Side-chain replacements in a minibinder directed at the flagellar protein FliJ

The target is the flagellar FliJ protein of Sulfurimonas, represented by this sequence: MQKSEQFLQKANGNLNSASMALELSYRSLKDVEPPKSGKMGEMLASRVLLDSQRELINHNKEWVSFASNQVEQAKKQLKADMLEHEKFQYLEFEEIKQEMKKRNSAEAKYLDEIALMTYNGKKR

The starting design is a minibinder of 68 residues: SKEEAIKELKEMAAKIEEAEDDDEELAKKSLDVLERVLRMMEEEGLDMDEEIQKAAQILFAADVKMIQ

All structures here are computed models, and all binding outcomes are predicted from them rather than measured.

The first step combines Asp63→Gln and Gln68→Phe, and its predicted outcome is a large loss of binding. In the starting design, Asp63 on the binder's third helix forms salt bridges with target Arg47 and Arg54, while the terminal Gln68 rests against target Leu29. The variant cannot be placed reliably on the target. Removing the charge that pairs with the arginines is a plausible cause, although the bulky phenylalanine may also contribute.

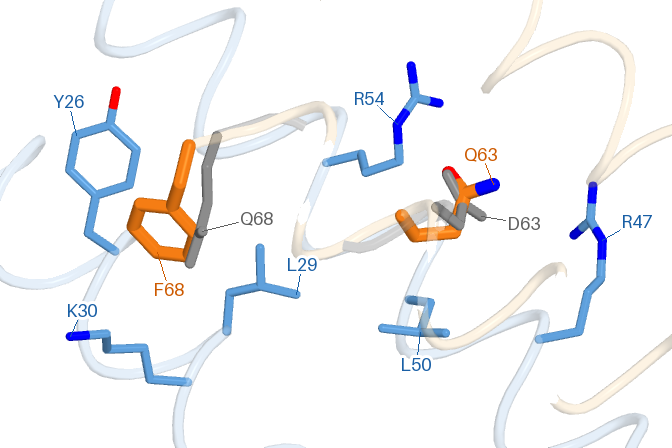
Asp63→Gln and Gln68→Phe, with old side chains in gray, new ones in orange, and target residues, including Leu29, Arg47 and Arg54, in blue. In every panel, a dashed line is a polar contact in that particular model; a bond that most other predictions lack is treated as absent in the text.

The next entry, Met48→Gln with Phe60→Leu, brings no real predicted change from the starting design, which is retained. Binder Met48, in a loop, lies against target Met40 and Met43, whereas glutamine only grazes target Gly38. Binder Phe60 covers target Val32 to Pro35 and Leu50, whereas leucine leans on target Arg47. New contacts elsewhere, including a salt bridge from binder Asp22 to target Arg54, may offset the lost packing.

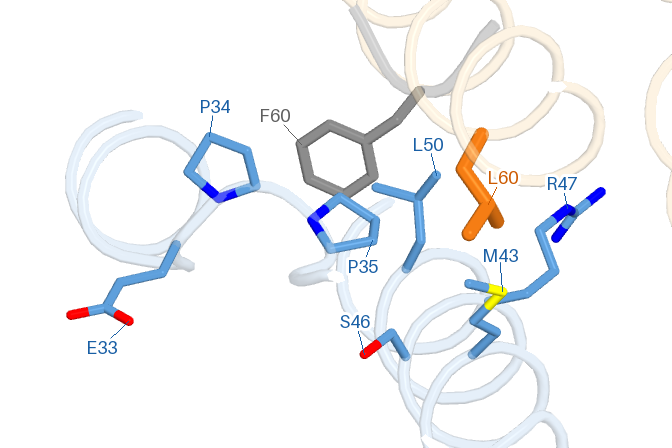
Phe60→Leu, shown with target Glu33, Pro34, Pro35, Arg47 and Leu50.

After Ile67→Val, the modelled interface is plausibly less stable, and the replacement is dropped. Near the end of the binder's third helix, Ile67 fits among target Leu29, Leu50, Arg54 and Ile57. Valine is one carbon smaller and may fill this largely hydrophobic site less completely, but the variant yields no dependable complex in which to check.

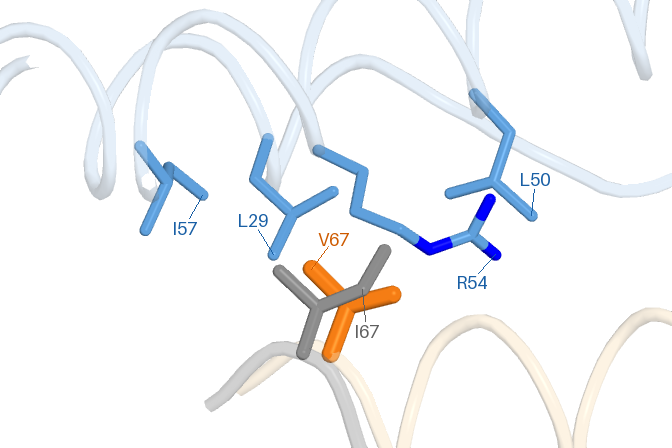
Ile67→Val among target Leu29, Leu50, Arg54 and Ile57.

The predicted affinity of the Val64→Thr variant probably sinks far below that of the starting design. Binder Val64 sits against target Leu29 and Leu50, and with threonine the binding arrangement becomes uncertain. The two side chains are nearly the same shape, which suggests a chemical explanation: a hydroxyl held close to the leucines would give up water without finding a hydrogen-bond partner.

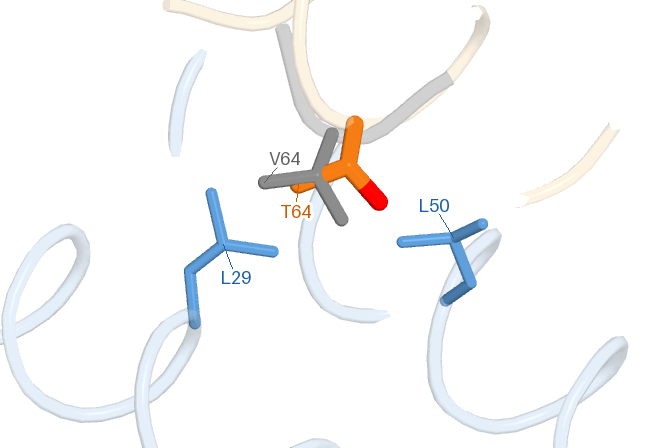
Val64→Thr beside target Leu29 and Leu50.

With Glu42→Pro and Ile67→Val, the design is predicted to be a far poorer binder than the best design so far. Glu42, on the binder's second helix, originally lies along target Met40 and Leu44, and no trustworthy complex emerges for the variant. Since the valine alone costs less, proline seems to add damage, perhaps because it lacks the backbone amide hydrogen that sustains a helix.

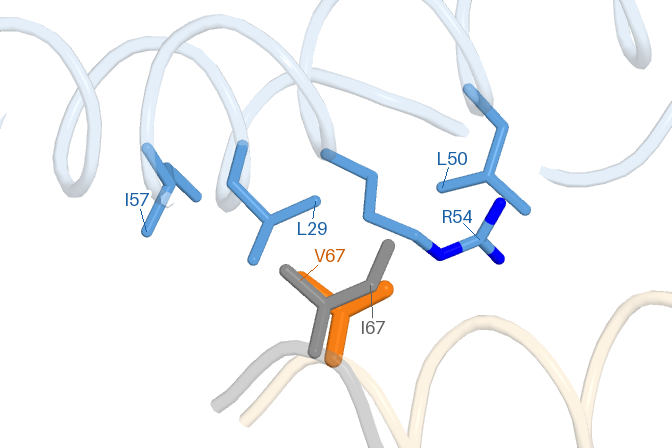
Ile67→Val, one of the paired replacements, with target Leu29, Leu50, Arg54 and Ile57.

Under Ala56→Leu together with Ile67→Val, interaction with the target is expected to be essentially unaffected, and neither replacement is kept. Binder Ala56 only skims target Pro35 and Met43, while leucine makes fuller contact with that methionine. Binder Val67 still meets target Leu29 and Arg54 but misses Leu50 and Ile57. The leucine appears to compensate for the valine, either directly or through an adjustment that brings binder Asp22 and Glu24 against target Arg54.

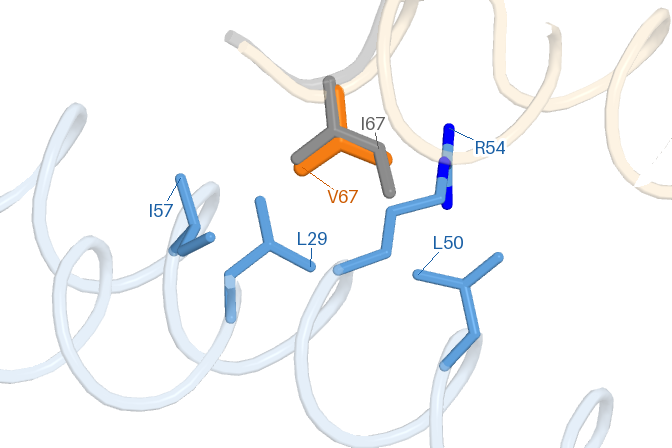
Ile67→Val and the surrounding target residues Leu29, Leu50, Arg54 and Ile57.

The computed outcome of Glu42→Leu is no real change in binding, so the starting design stays. Leucine preserves the glutamate's contact with target Leu44 but loses that with target Met40. Although these neighbours are hydrophobic, a more hydrophobic side chain at binder position 42 seems to offer no net advantage.

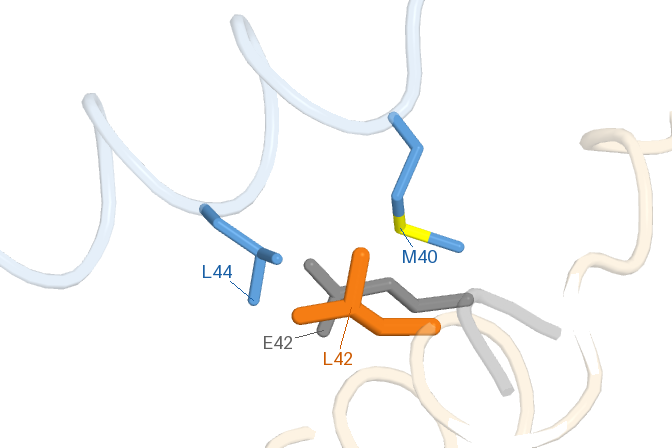
Glu42→Leu next to target Met40 and Leu44.

Phe60→Thr enters the series with no appreciable predicted change from the best design so far, and is not adopted. In place of the ring's broad contact with target Val32 to Pro35 and Leu50, threonine only brushes target Pro34, Arg47 and Leu50. Binder Ala56 settles against target Met43, but the contacts do not really explain why so much packing can be spared.

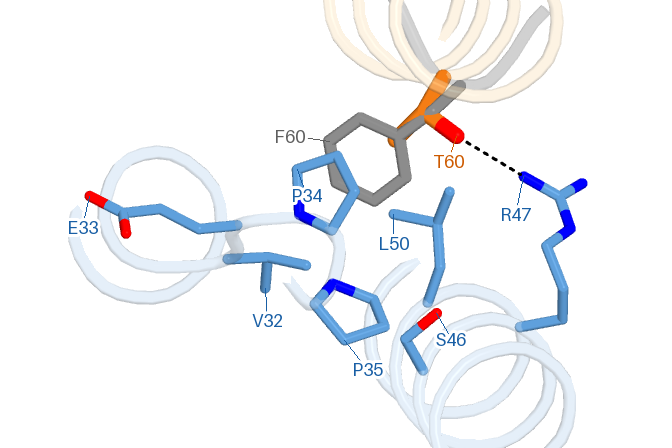
Phe60→Thr with target Val32 to Pro35, Ser46, Arg47 and Leu50.

After Glu42→Gln and Phe60→Leu, the predicted interface is plausibly much less stable. The original residues touch separate target patches, around Met40 and Pro34 respectively, and the variant has no well-defined position on the target. Leucine at binder position 60 is tolerated in the second step, so the glutamine or the combination may be responsible; the contacts cannot decide.

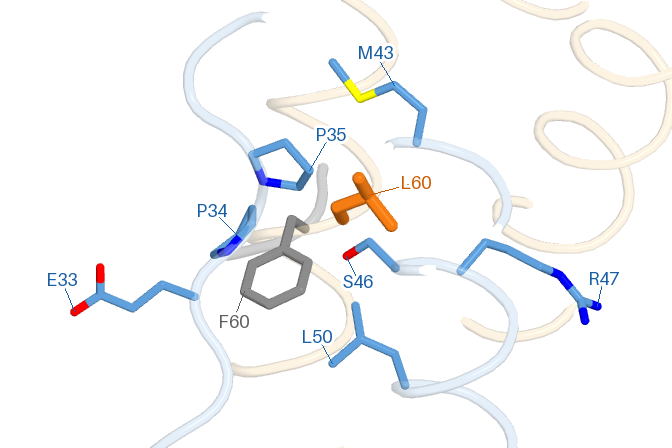
Phe60→Leu near target Glu33 to Pro35, Met43, Arg47 and Leu50.

The computed affinity of the Leu31→Phe variant probably falls far below that of the best design so far. Leu31, on the binder's second helix, makes only marginal contact with target Arg47, yet its replacement leaves the docking unresolved. A rigid aromatic ring might crowd the interface or disturb the binder's own helices, though neither effect can be confirmed.

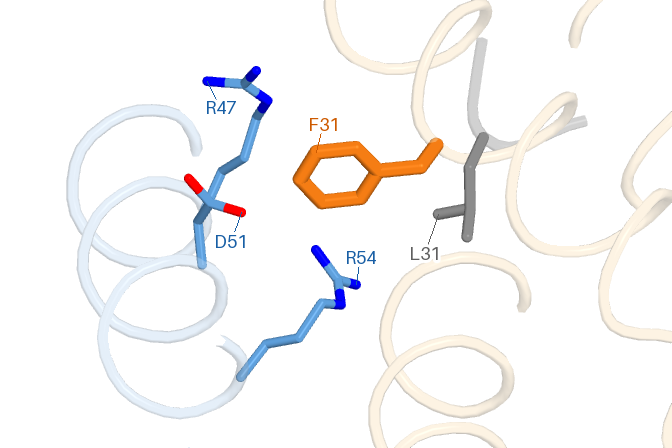
Leu31→Phe with target Arg47, Asp51 and Arg54.

Glu35→Asp and Gln57→Arg together give what is likely, by prediction, a better binder, and this becomes the best design so far. The shorter binder Asp35 keeps the salt bridge to target Arg47 while escaping the nearby negative charge of target Asp51. Binder Arg57 loses the glutamine's hydrogen bond to the backbone of target Pro35 and scarcely reaches that residue, and binder Gln53 gains contact with target Gly38. Relief of charge repulsion is a reasonable interpretation, but the step does not separate the two replacements.

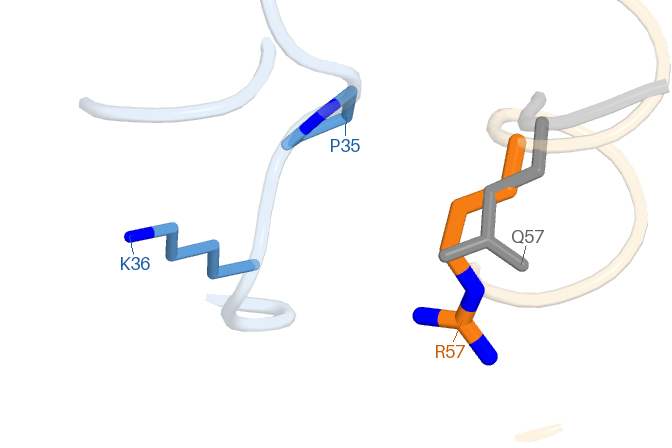
Gln57→Arg beside target Pro35 and Lys36.

Under Ala56→Lys and Gln68→Arg, interaction is predicted to be strongly disfavoured, and both are discarded. Beforehand, binder Ala56 rests on target Met43 and binder Gln68 on target Leu29; afterwards no credible binding mode is found. Lysine may force a charge against the methionine, and either new positive charge could be unwelcome on a target surface already rich in lysine and arginine.

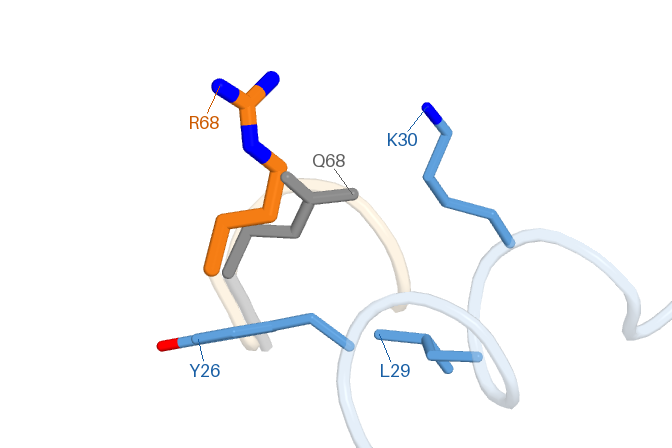
Gln68→Arg with target Tyr26, Leu29 and Lys30.

For Glu42→Gln alone, the predicted outcome is no real change in binding, and glutamate remains. Binder Glu42 at this stage contacts target Leu44, and glutamine reaches target Met40 as well. The charge therefore appears dispensable, and the earlier loss alongside Phe60→Leu may reflect that particular pairing or its sequence background.

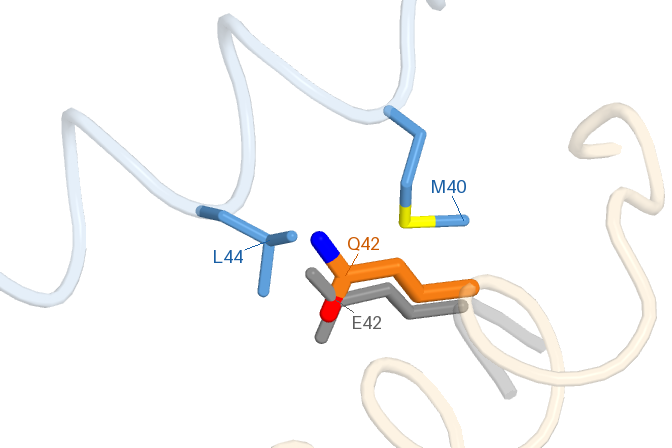
Glu42→Gln alongside target Met40 and Leu44.

The modelled affinity of the Val64→Lys variant probably rises above that of the best design so far, and the replacement is carried forward. Lysine keeps the valine's contacts with target Leu29 and Leu50, and adds a hydrogen bond to the backbone of target Val32 and a salt bridge with target Glu33. Its hydrocarbon stem apparently satisfies the leucines while its charged tip reaches polar partners beyond them. Elsewhere, binder Met48 gains a backbone hydrogen bond with target Gly38, and binder Leu34 and Arg57 meet target Arg47 and Pro34, respectively.

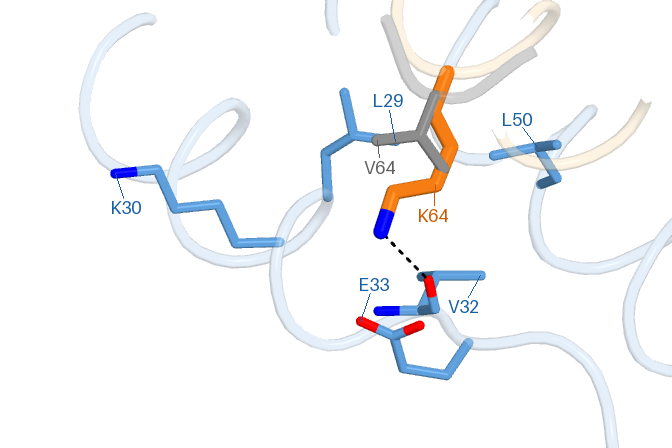
Val64→Lys with target Leu29, Val32, Glu33 and Leu50.

With Lys64→Asn, the design is expected to be a far poorer binder, so lysine stays. Asparagine retains only the contact with target Leu29, and the accompanying gains at binder Leu34, Met48 and Arg57 disappear. Like threonine, it seems to put a polar group beside the hydrophobic patch while being too short to reach target Val32 and Glu33.

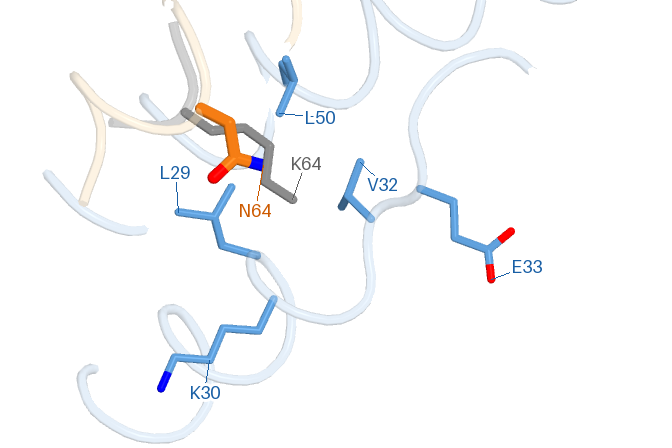
Lys64→Asn with target Leu29, Val32, Glu33 and Leu50.

Under Asp35→Glu and Gln53→Leu, interaction is predicted to be favoured, and the variant becomes the best design so far. Binder Leu53 lies against target Ser37 as well as Gly38, which the glutamine already touches, and binder Arg57 gains a hydrogen bond to the backbone of target Pro34. The restored binder Glu35 hardly contacts target Arg47, which loses its salt bridges to binder positions 35 and 63. A closer fit along the target loop may outweigh these losses, although neither replacement is tested alone.

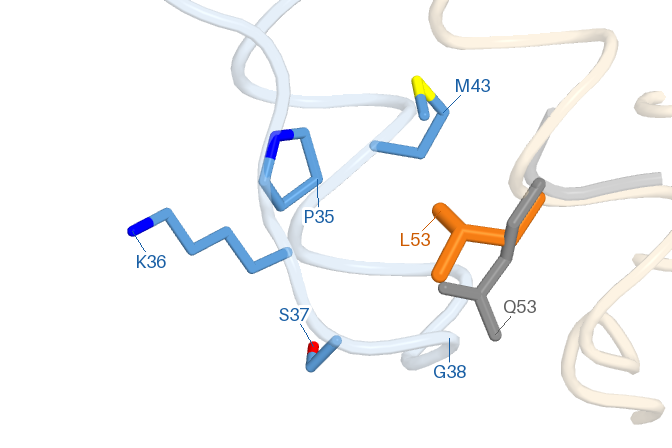
Gln53→Leu near target Pro35 to Gly38 and Met43.

After Leu46→Asn and Met48→Ile, both in a binder loop, the computed interface is plausibly less stable, and neither is kept. Position 46 only grazes target Met40, before and after. Binder Ile48 preserves the methionine's contacts with target Gly38 and Met43 and adds Met40, but binder Met41 and Ala56 lose hold of target Met40 and Met43, respectively. The branched isoleucine may displace its neighbours, or the asparagine may unsettle the loop.

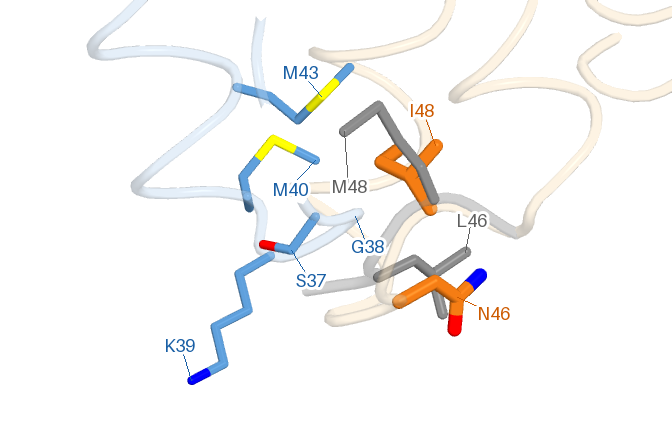
Met48→Ile and Leu46→Asn with target Ser37 to Met40 and Met43.

The predicted affinity of the variant with Leu31→Ala and Met48→Phe probably drops below that of the best design so far. Binder position 31 remains at the fringe of target Arg47, and phenylalanine keeps the backbone hydrogen bond to target Gly38 while reaching target Met40. However, binder Asp47 loses contact with target Gly38 and Lys39, as does binder Ala56 with target Met43. The ring may be too bulky here, though a cost from the alanine cannot be excluded.

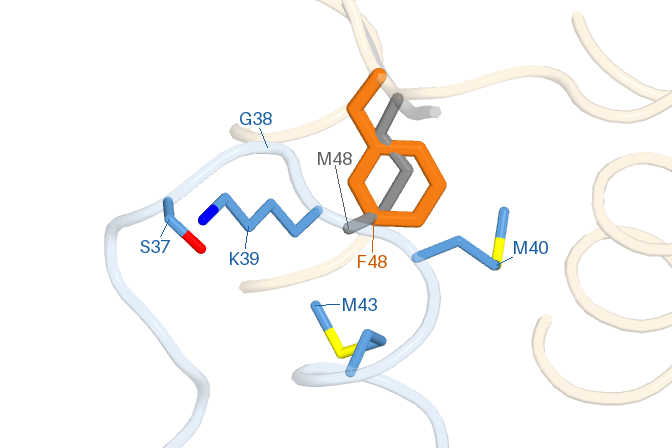
Met48→Phe with target Ser37 to Met40 and Met43.

The outcome of Glu35→Tyr with Arg57→Leu is a large predicted loss of binding, and both are set aside. Binder Glu35 has only slight contact with target Arg47, whereas binder Arg57 hydrogen-bonds to the backbone of target Pro34 and Pro35. The variant gives no reliable complex. A leucine side chain cannot donate those bonds, which may account for the loss, but tyrosine could also be difficult to accommodate.

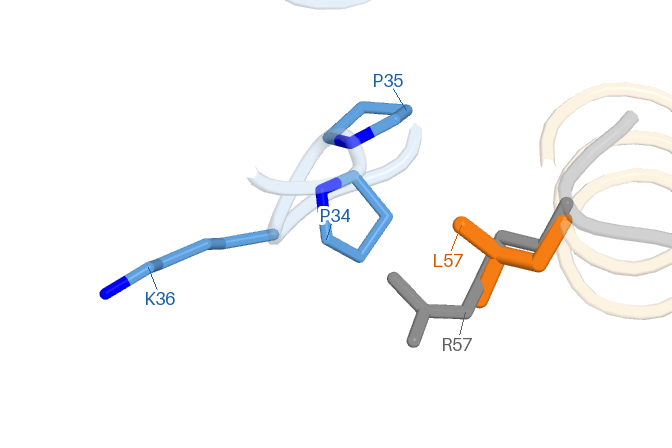
Arg57→Leu beside target Pro34, Pro35 and Lys36.

The best design overall comes from the sixteenth step and differs from the start by Gln53→Leu, Gln57→Arg and Val64→Lys. Its interface is modelled with confidence, and it is predicted to bind far better than the starting design.

Its sequence is: SKEEAIKELKEMAAKIEEAEDDDEELAKKSLDVLERVLRMMEEEGLDMDEEILKAARILFAADKKMIQ

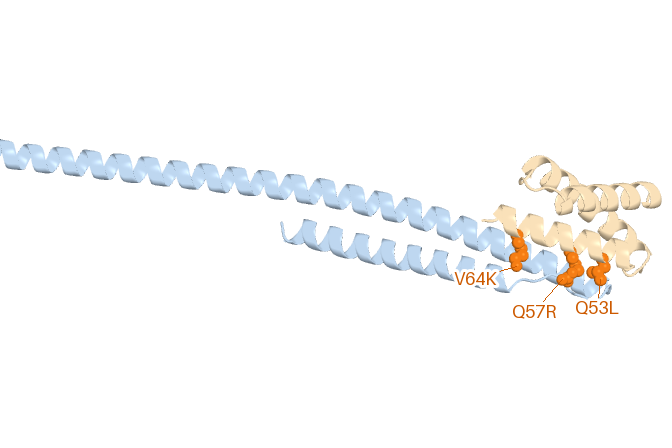
The whole final complex, with the target in pale blue, the binder in pale orange and the side chains that differ from the start as orange spheres.

The predictions favour a binder whose third helix covers the target's hydrophobic patch of Leu29, Leu50 and Ile57 while engaging the adjacent loop. The clearest evidence is at binder position 64, where lysine offers a nonpolar stem to the leucines and a positive tip to target Glu33, and at position 67, where isoleucine is preferred to valine. Paired replacements give more tentative support to an acid at binder position 63 facing target Arg54, an arginine at 57 donating hydrogen bonds to the loop backbone, and a leucine at 53. Binder Leu38, Met41, Met48 and Ala56 supply nonpolar cover for target Met40, Met43 and Leu44, and no variant that replaces the flexible Met48 improves on it.

Binder positions 42 and 60 tolerate the single replacements tried, but changing both at once can be costly. The predictions disfavour short polar side chains at position 64 and phenylalanine at 31. Less certainly, because each is tested only in a pair, they also argue against proline at 42, lysine at 56, tyrosine at 35, leucine at 57, and phenylalanine or arginine at 68.